Design review of a nanobody against human baculoviral IAP repeat-containing protein 3

The most distinctive residue of this site on human baculoviral IAP repeat-containing protein 3 was a helical arginine, which the nanobody's CDR3 engaged through both packing and backbone hydrogen bonds. All structures here were computed, and every verdict on binding came from prediction rather than measurement.

Target sequence: MGSSHHHHHHSSGLVPRGSHMLSCELYRMSTYSTFPAGVPVSERSLARAGFYYTGVNDKVKCFCCGLMLDNWKRGDSPTEKHKKLYPSCRFVQSLNSV

Starting nanobody: QVQLVETGGGLVQAGGSLRLSCAASGNSVRFLLMGWYRQAPGKQRELVAAIISSGIPFYADSVQGRFTISRDNAKNAVYLQMNSLTPEDTAVYFCNAFGLNPRDPERVIFYWGQGTQVTVSS

Computed backbone of the complex, before any changes:
Amino acid sequence: MGSSHHHHHHSSGLVPRGSHMLSCELYRMSTYSTFPAGVPVSERSLARAGFYYTGVNDKVKCFCCGLMLDNWKRGDSPTEKHKKLYPSCRFVQSLNSV
Amino acid sequence: QVQLVETGGGLVQAGGSLRLSCAASGNSVRFLLMGWYRQAPGKQRELVAAIISSGIPFYADSVQGRFTISRDNAKNAVYLQMNSLTPEDTAVYFCNAFGLNPRDPERVIFYWGQGTQVTVSS
């Protein structure tokens, strides 16, 4: 798992500290320090696709839509898999406009 | 070979301040992110603050407003100004950085310092 998740008591207007940090690709890359060796997808490609490391096995989570993926195989494209499985994710949609 | 060297730790009274410094020794490497983690006895290592090469900082909620991270890219150095310290800040503080693997730029290499003890007495 990367950095903070936030518990809140009754507020829809929480200060976006944790989610703001995870919107930064370099910060998402920083969550991979304990990522297992030998996983056949790169940390950069995972971070580029919106994912941060959960800290468990090879499981990653999108900062925007919360999609969780694991069991990565050689040949997988994190961006294409994200787009296929959750095309309505606002982060995924931002990748399409570029 | 890159080594991260921390300085500035020590014993301080609650309410006091410390400034930690960390610099890379060895070959010059451009770090994409530098930062500080800490580990108290019996706890997992946790992020304190990080700063990317453009100067944008990130802080753990527990230190927001009390700690300030900065970096000097020319010296490959990162600094943590710690104000309003409390006993809960007592931990070993580790400098951390990462850069791209030169043999495979799709992979990253993480670098860790040896750690410096910070002890805040009440």

Numbering is sequential along each chain and follows no antibody scheme. The arginine, target R44, met binder L100, P105 and E106, while binder E106 and R107 formed salt bridges with target R48 and E43, respectively. The rest of the site, running from target M21 to S33, was covered by the binder's L32, L33, L47, I52, F58, F98 and F110. Each variant was built from the best design so far, the incumbent, and compared with it.

1. F58Y, placed in the starting design, was predicted to be unfavorable to binding. This CDR2 phenylalanine had rested against target M21 and C24, and with tyrosine the complex could not be modelled reliably. The added hydroxyl may have been hard to accommodate beside those nonpolar, sulfur-bearing side chains.

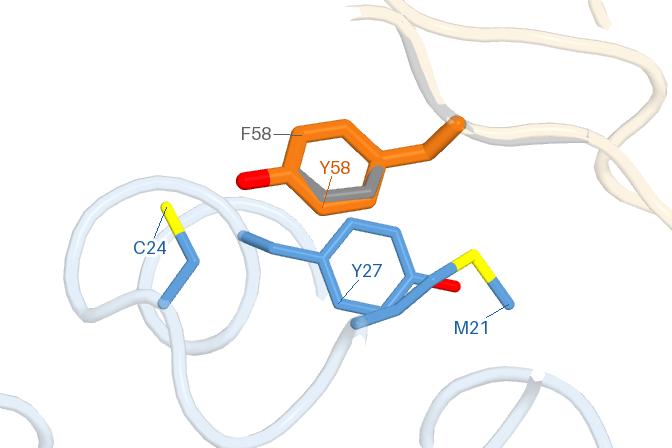
F58Y laid onto the earlier pose, with the old side chain gray, the new one orange, and target M21, C24 and Y27 blue. Dashes in these pictures mark polar contacts in a single prediction; only those that persist from model to model count as bonds in the text.

2. Here L100F kept predicted binding about steady. The CDR3 leucine had lain against target R44, and the ring also reached M29. The pose shifted, with binder L33 gaining contact with target Y27 as framework L47 lost it. These changes may have offset one another, and leucine stayed.

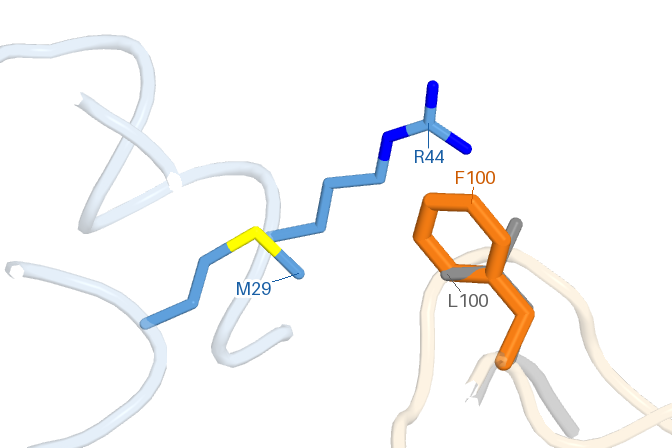
L100F beside target M29 and R44.

3. In the variant combining L33I, Y59W and R107P, predicted recognition of the target was far poorer than the incumbent's, and no dependable pose emerged. Binder L33 had touched target S30, and Y59 had grazed target M21. Binder R107 had done much more, hydrogen bonding to the backbone of target V39 and V41, leaning on S42 and pairing with E43. Proline offers neither charge nor hydrogen bond donors, making it the likeliest cause, although the swaps were not separated.

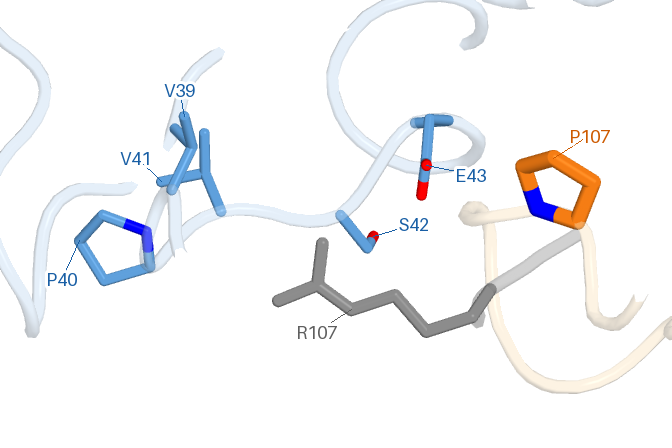
R107P laid onto the earlier pose, alongside target V39 through E43.

4. R107Y alone appeared strongly unfavorable to binding in the prediction. The nanobody again found no convincing placement. Tyrosine is large and can donate a hydrogen bond, but it cannot reproduce arginine's salt bridge to target E43 or its spread of donors toward the V39 and V41 backbone. That patch probably depended on the guanidinium group.

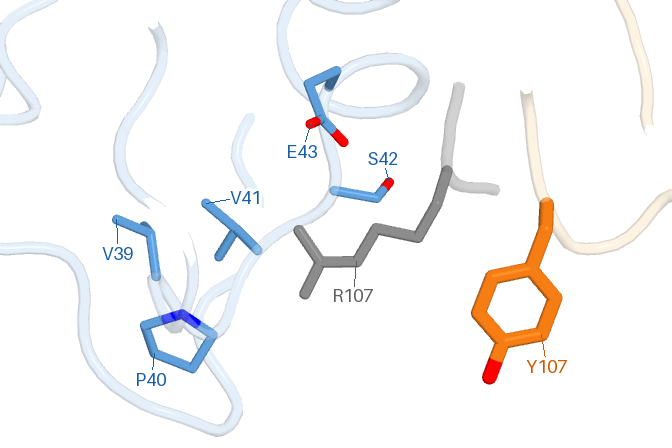
R107Y superimposed on the earlier pose, near target V39, V41, S42 and E43.

5. G99T raised predicted binding and entered the incumbent. Neither residue at this CDR3 position made lasting contact with the target, though binder I52 gained a contact with target C24. Threonine may have steadied the loop by restricting a flexible backbone, but direct contacts at the swap did not explain the gain.

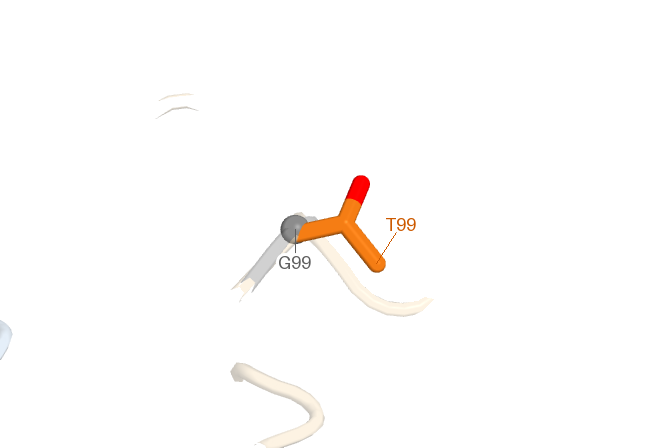
G99T, with no target residue near enough to be drawn.

6. With F110M, modelled recognition fell far below the incumbent's. The CDR3 ring had sat against target S30, Y32 and S33, whereas the methionine variant gave no trustworthy pose. A flexible hydrophobic chain was apparently a poor substitute for a broad, rigid face at this spot.

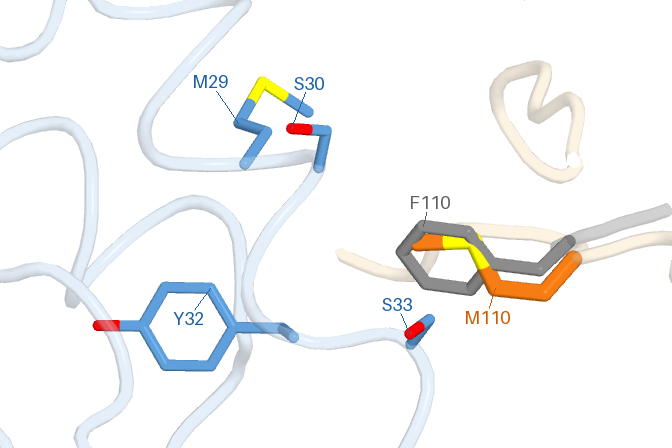
F110M with target M29, S30, Y32 and S33.

7. Placed in the incumbent, L33N was computed to be unfavorable to binding. The CDR1 leucine had packed against target S30, but asparagine only brushed it, and the nanobody adopted a different pose. A polar amide costs more to remove from water, which may have made it a poor fit here.

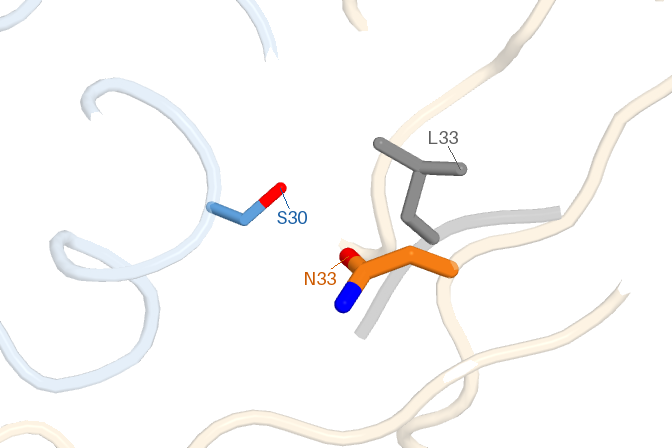
L33N near target S30, with the old binder laid onto the new pose.

8. Here F110Y lowered predicted binding. Tyrosine kept the contacts with target S30, Y32 and S33 and added a hydrogen bond to the M29 backbone. Elsewhere, binder L33 gained target Y27 and binder I52 lost target C24. The new bond perhaps failed to repay the cost of burying a hydroxyl.

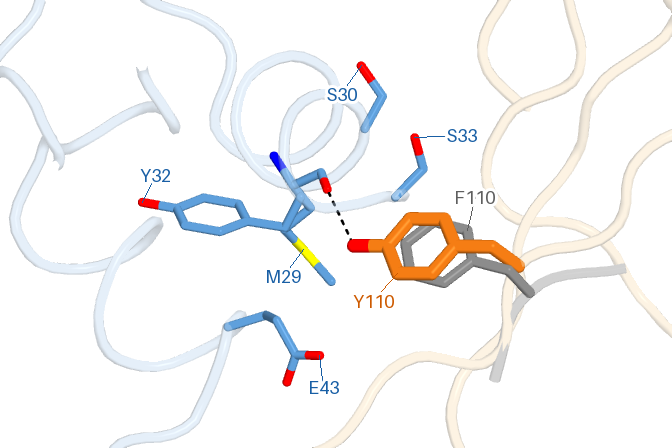
F110Y among target M29, S30, Y32, S33 and E43.

9. In the V108L variant, predicted recognition improved over the incumbent. Valine at this CDR3 position had touched only target E43, while the longer leucine also reached M29 and R44. It plausibly filled space between the methionine and the aliphatic stems of the charged residues. Binder I52 lost its contact with target C24, but the swap was carried forward.

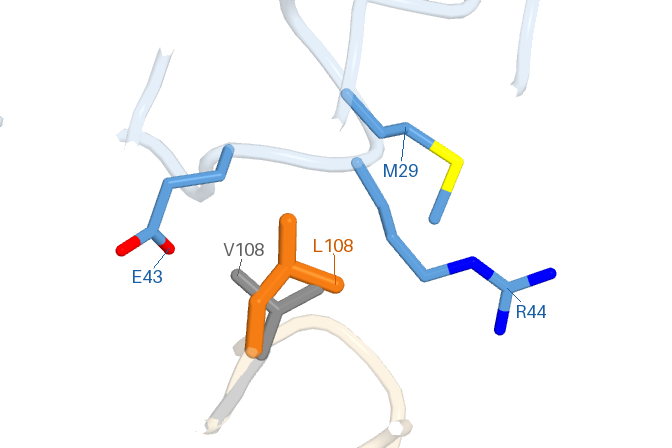
V108L against target M29, E43 and R44.

10. R30S seemed inconsequential for predicted binding. Neither arginine nor serine at this binder CDR1 position engaged the target consistently, so removing the charge presumably cost the interface little. The incumbent kept its arginine.

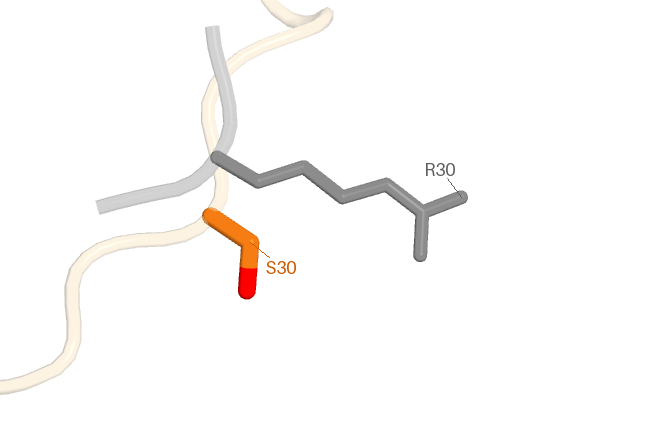
R30S on the binder, with no target residue within drawing range.

11. F58I reduced computed binding. In the incumbent, the ring lay against target H20, M21 and Y27, and the residue's backbone hydrogen bonded to Y27. Isoleucine still touched M21 and Y27 but lost H20 and the hydrogen bond, while binder W112 picked up target S33. The shorter, branched side chain probably covered this patch less well.

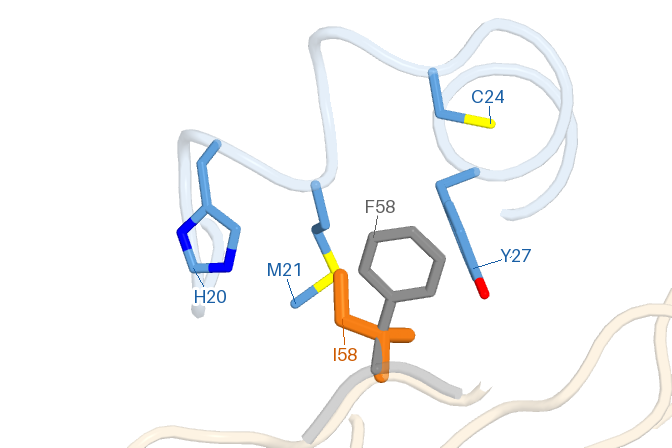
F58I beside target H20, M21, C24 and Y27.

12. For F110A, predicted recognition was far poorer than the incumbent's. Alanine retained contact with target S33 but could not reach S30 or Y32. Removing the ring likely left a gap, and together with the methionine and tyrosine variants this suggested a specific preference for phenylalanine.

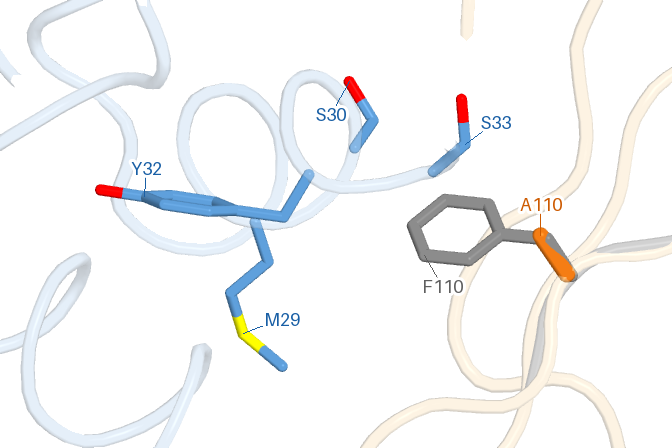
F110A facing target M29, S30, Y32 and S33.

13. L33M, P57T and Y59W, introduced together, were predicted to favor binding, and all passed into the incumbent. Binder M33 lay against target L26 and Y27, where leucine had met Y27 and S30. In CDR2, T57 gave up proline's faint contact with target Y27, and W59 skimmed target R17 as well as M21. The pose shifted, and binder L47 lost target M21. Methionine's reach toward a more hydrophobic partner was a plausible benefit, but no swap could be credited individually.

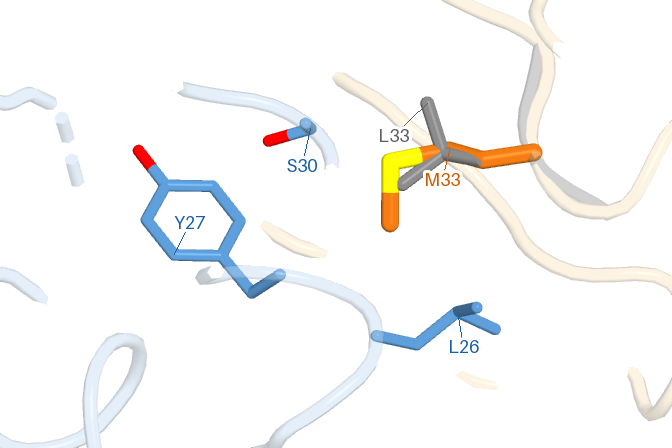
L33M with target L26, Y27 and S30, the old binder laid onto the new pose.

14. Here L32Y, I56K and F98L together lowered modelled binding. The binder's new Y32 still met target L26, and K56 came lightly against target C24. Binder L98 held target M29 but lost S30, which binder M33 picked up as the pose shifted. Extra bulk at 32, the new charge or the missing ring at 98 could each have been responsible.

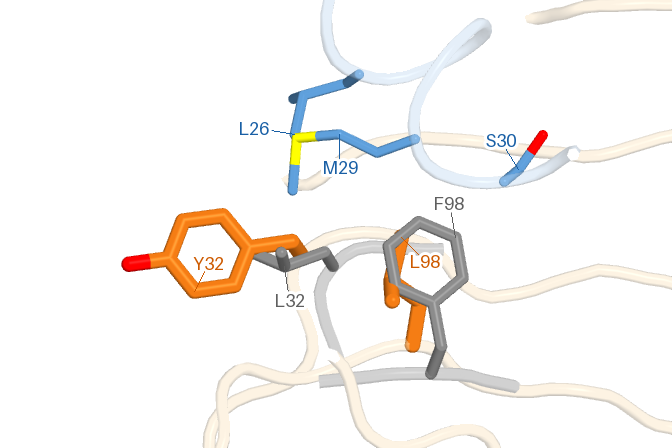
F98L and L32Y near target L26, M29 and S30.

15. In the F58M variant, computed recognition was much poorer than in the incumbent. Methionine kept the ring's partners, target M21, C24 and Y27, and added V15. Binder L47 and W112 also gained target M21 and S33, respectively. The contacts did not account for so large a loss, though ring shape and rigidity may have mattered more than reach.

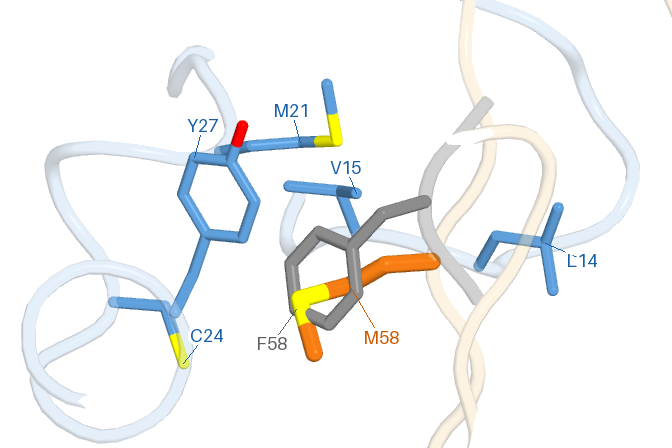
F58M among target V15, M21, C24 and Y27.

16. I51L appeared to make little difference to predicted binding and was not retained. Neither isomer at this CDR2 position had a stable target contact. The pose nevertheless moved, with binder M33 trading target L26 for S30 and binder L47 gaining target M21, apparently an even exchange.

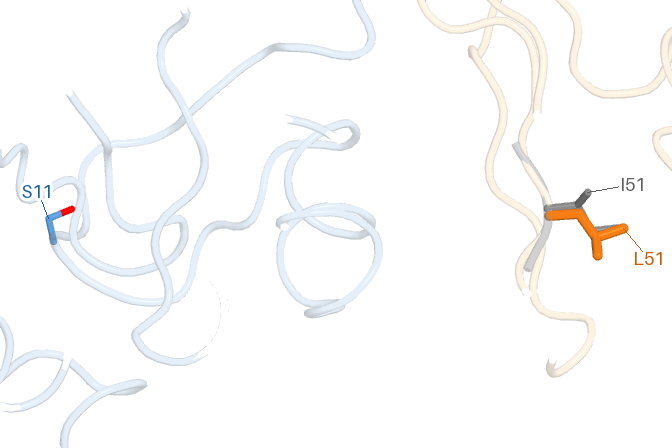
I51L with target S11.

17. F58E sharply lowered predicted binding. Glutamate held on to target M21 but lost C24 and Y27, and binder M33 gained target S30 in a shifted pose. Placing a carboxylate on this largely nonpolar patch probably added a desolvation penalty to the loss of the ring.

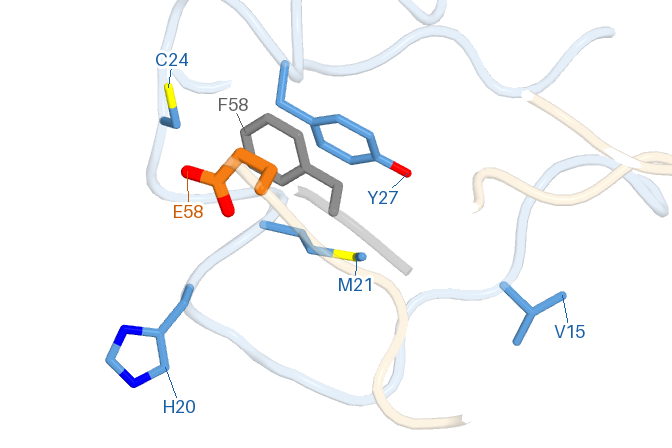
F58E beside target H20, M21, C24 and Y27.

18. With G55E, I56Y and F58L combined in CDR2, modelled recognition was poorer than the incumbent's. Binder E55, like the glycine before it, made no persistent contact. The pose shifted, and binder Y56 settled against target C24, while L58 kept target M21 and Y27 but lost C24. The decline fitted the other replacements of F58, although the accompanying swaps may have contributed.

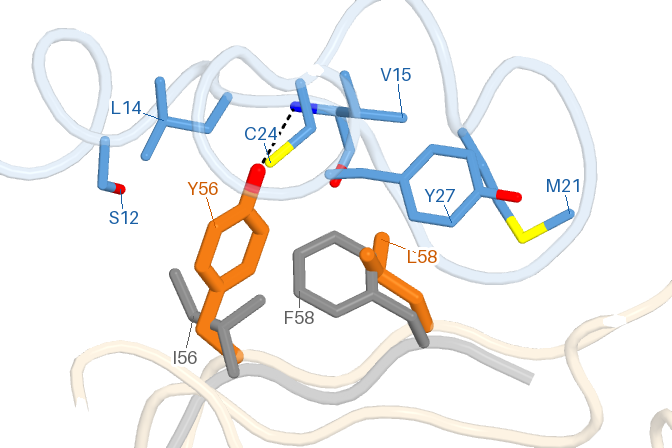
F58L and I56Y near target M21, C24 and Y27.

19. L32W, placed in the incumbent, was predicted to be highly unfavorable to binding. The CDR1 leucine had rested on target L26, whereas tryptophan found no steady partner. In the shifted pose, binder M33 touched target S30 and binder Y37 hydrogen bonded to that serine's backbone. The indole was probably too large for the space leucine had occupied.

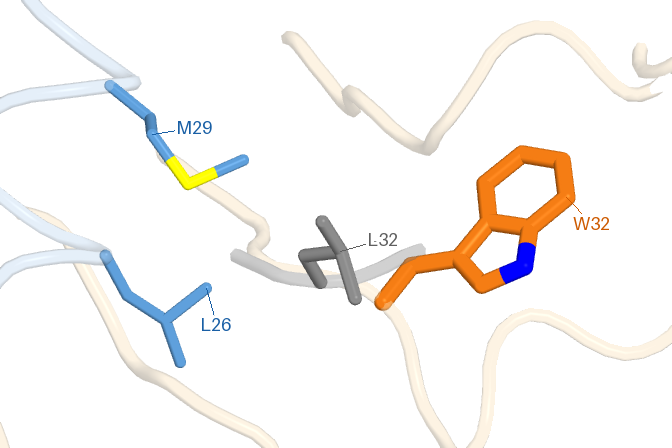
L32W with target L26 and M29.

The best design overall was variant 13, which carried L33M, P57T, Y59W, G99T and V108L. Its interface was modelled with confidence, and its predicted binding was far better than the starting nanobody's.

Final nanobody: QVQLVETGGGLVQAGGSLRLSCAASGNSVRFLMMGWYRQAPGKQRELVAAIISSGITFWADSVQGRFTISRDNAKNAVYLQMNSLTPEDTAVYFCNAFTLNPRDPERLIFYWGQGTQVTVSS

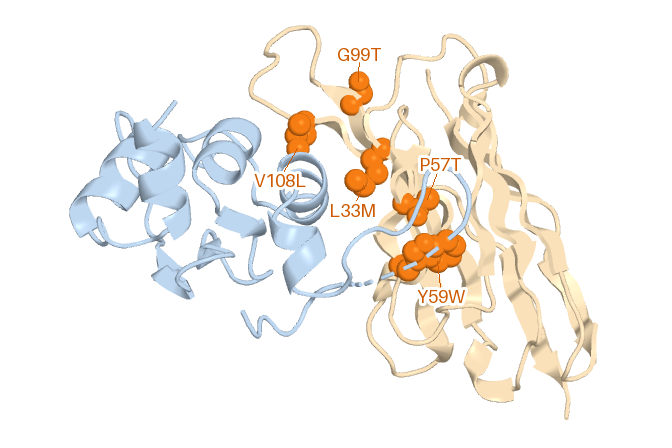
The whole final complex, with the target pale blue, the binder pale orange and the side chains that differ from the start as orange spheres.

For this target, the predictions favored a polar CDR3 anchor beside closely fitted hydrophobic packing. Binder position 107 called for arginine, facing target E43 and the backbone of V39 and V41. Binder P105 and E106 supplied further polar contacts around target S42, R44 and R48, but were never varied. Phenylalanine was preferred over every alternative tried at binder 58, against target M21, C24 and Y27, and at binder 110, against target S30, Y32 and S33.

Around those anchors, the predictions favored leucine at binder 108, reaching toward target M29 and R44, threonine over glycine at 99, and leucine at 32 against target L26. Methionine at binder 33 was favored in company with T57 and W59. The changes to avoid on the binder were replacing R107, putting tryptophan at 32 or asparagine at 33, and altering the ring at 58 or 110, even where the replacement offered an extra contact or hydrogen bond.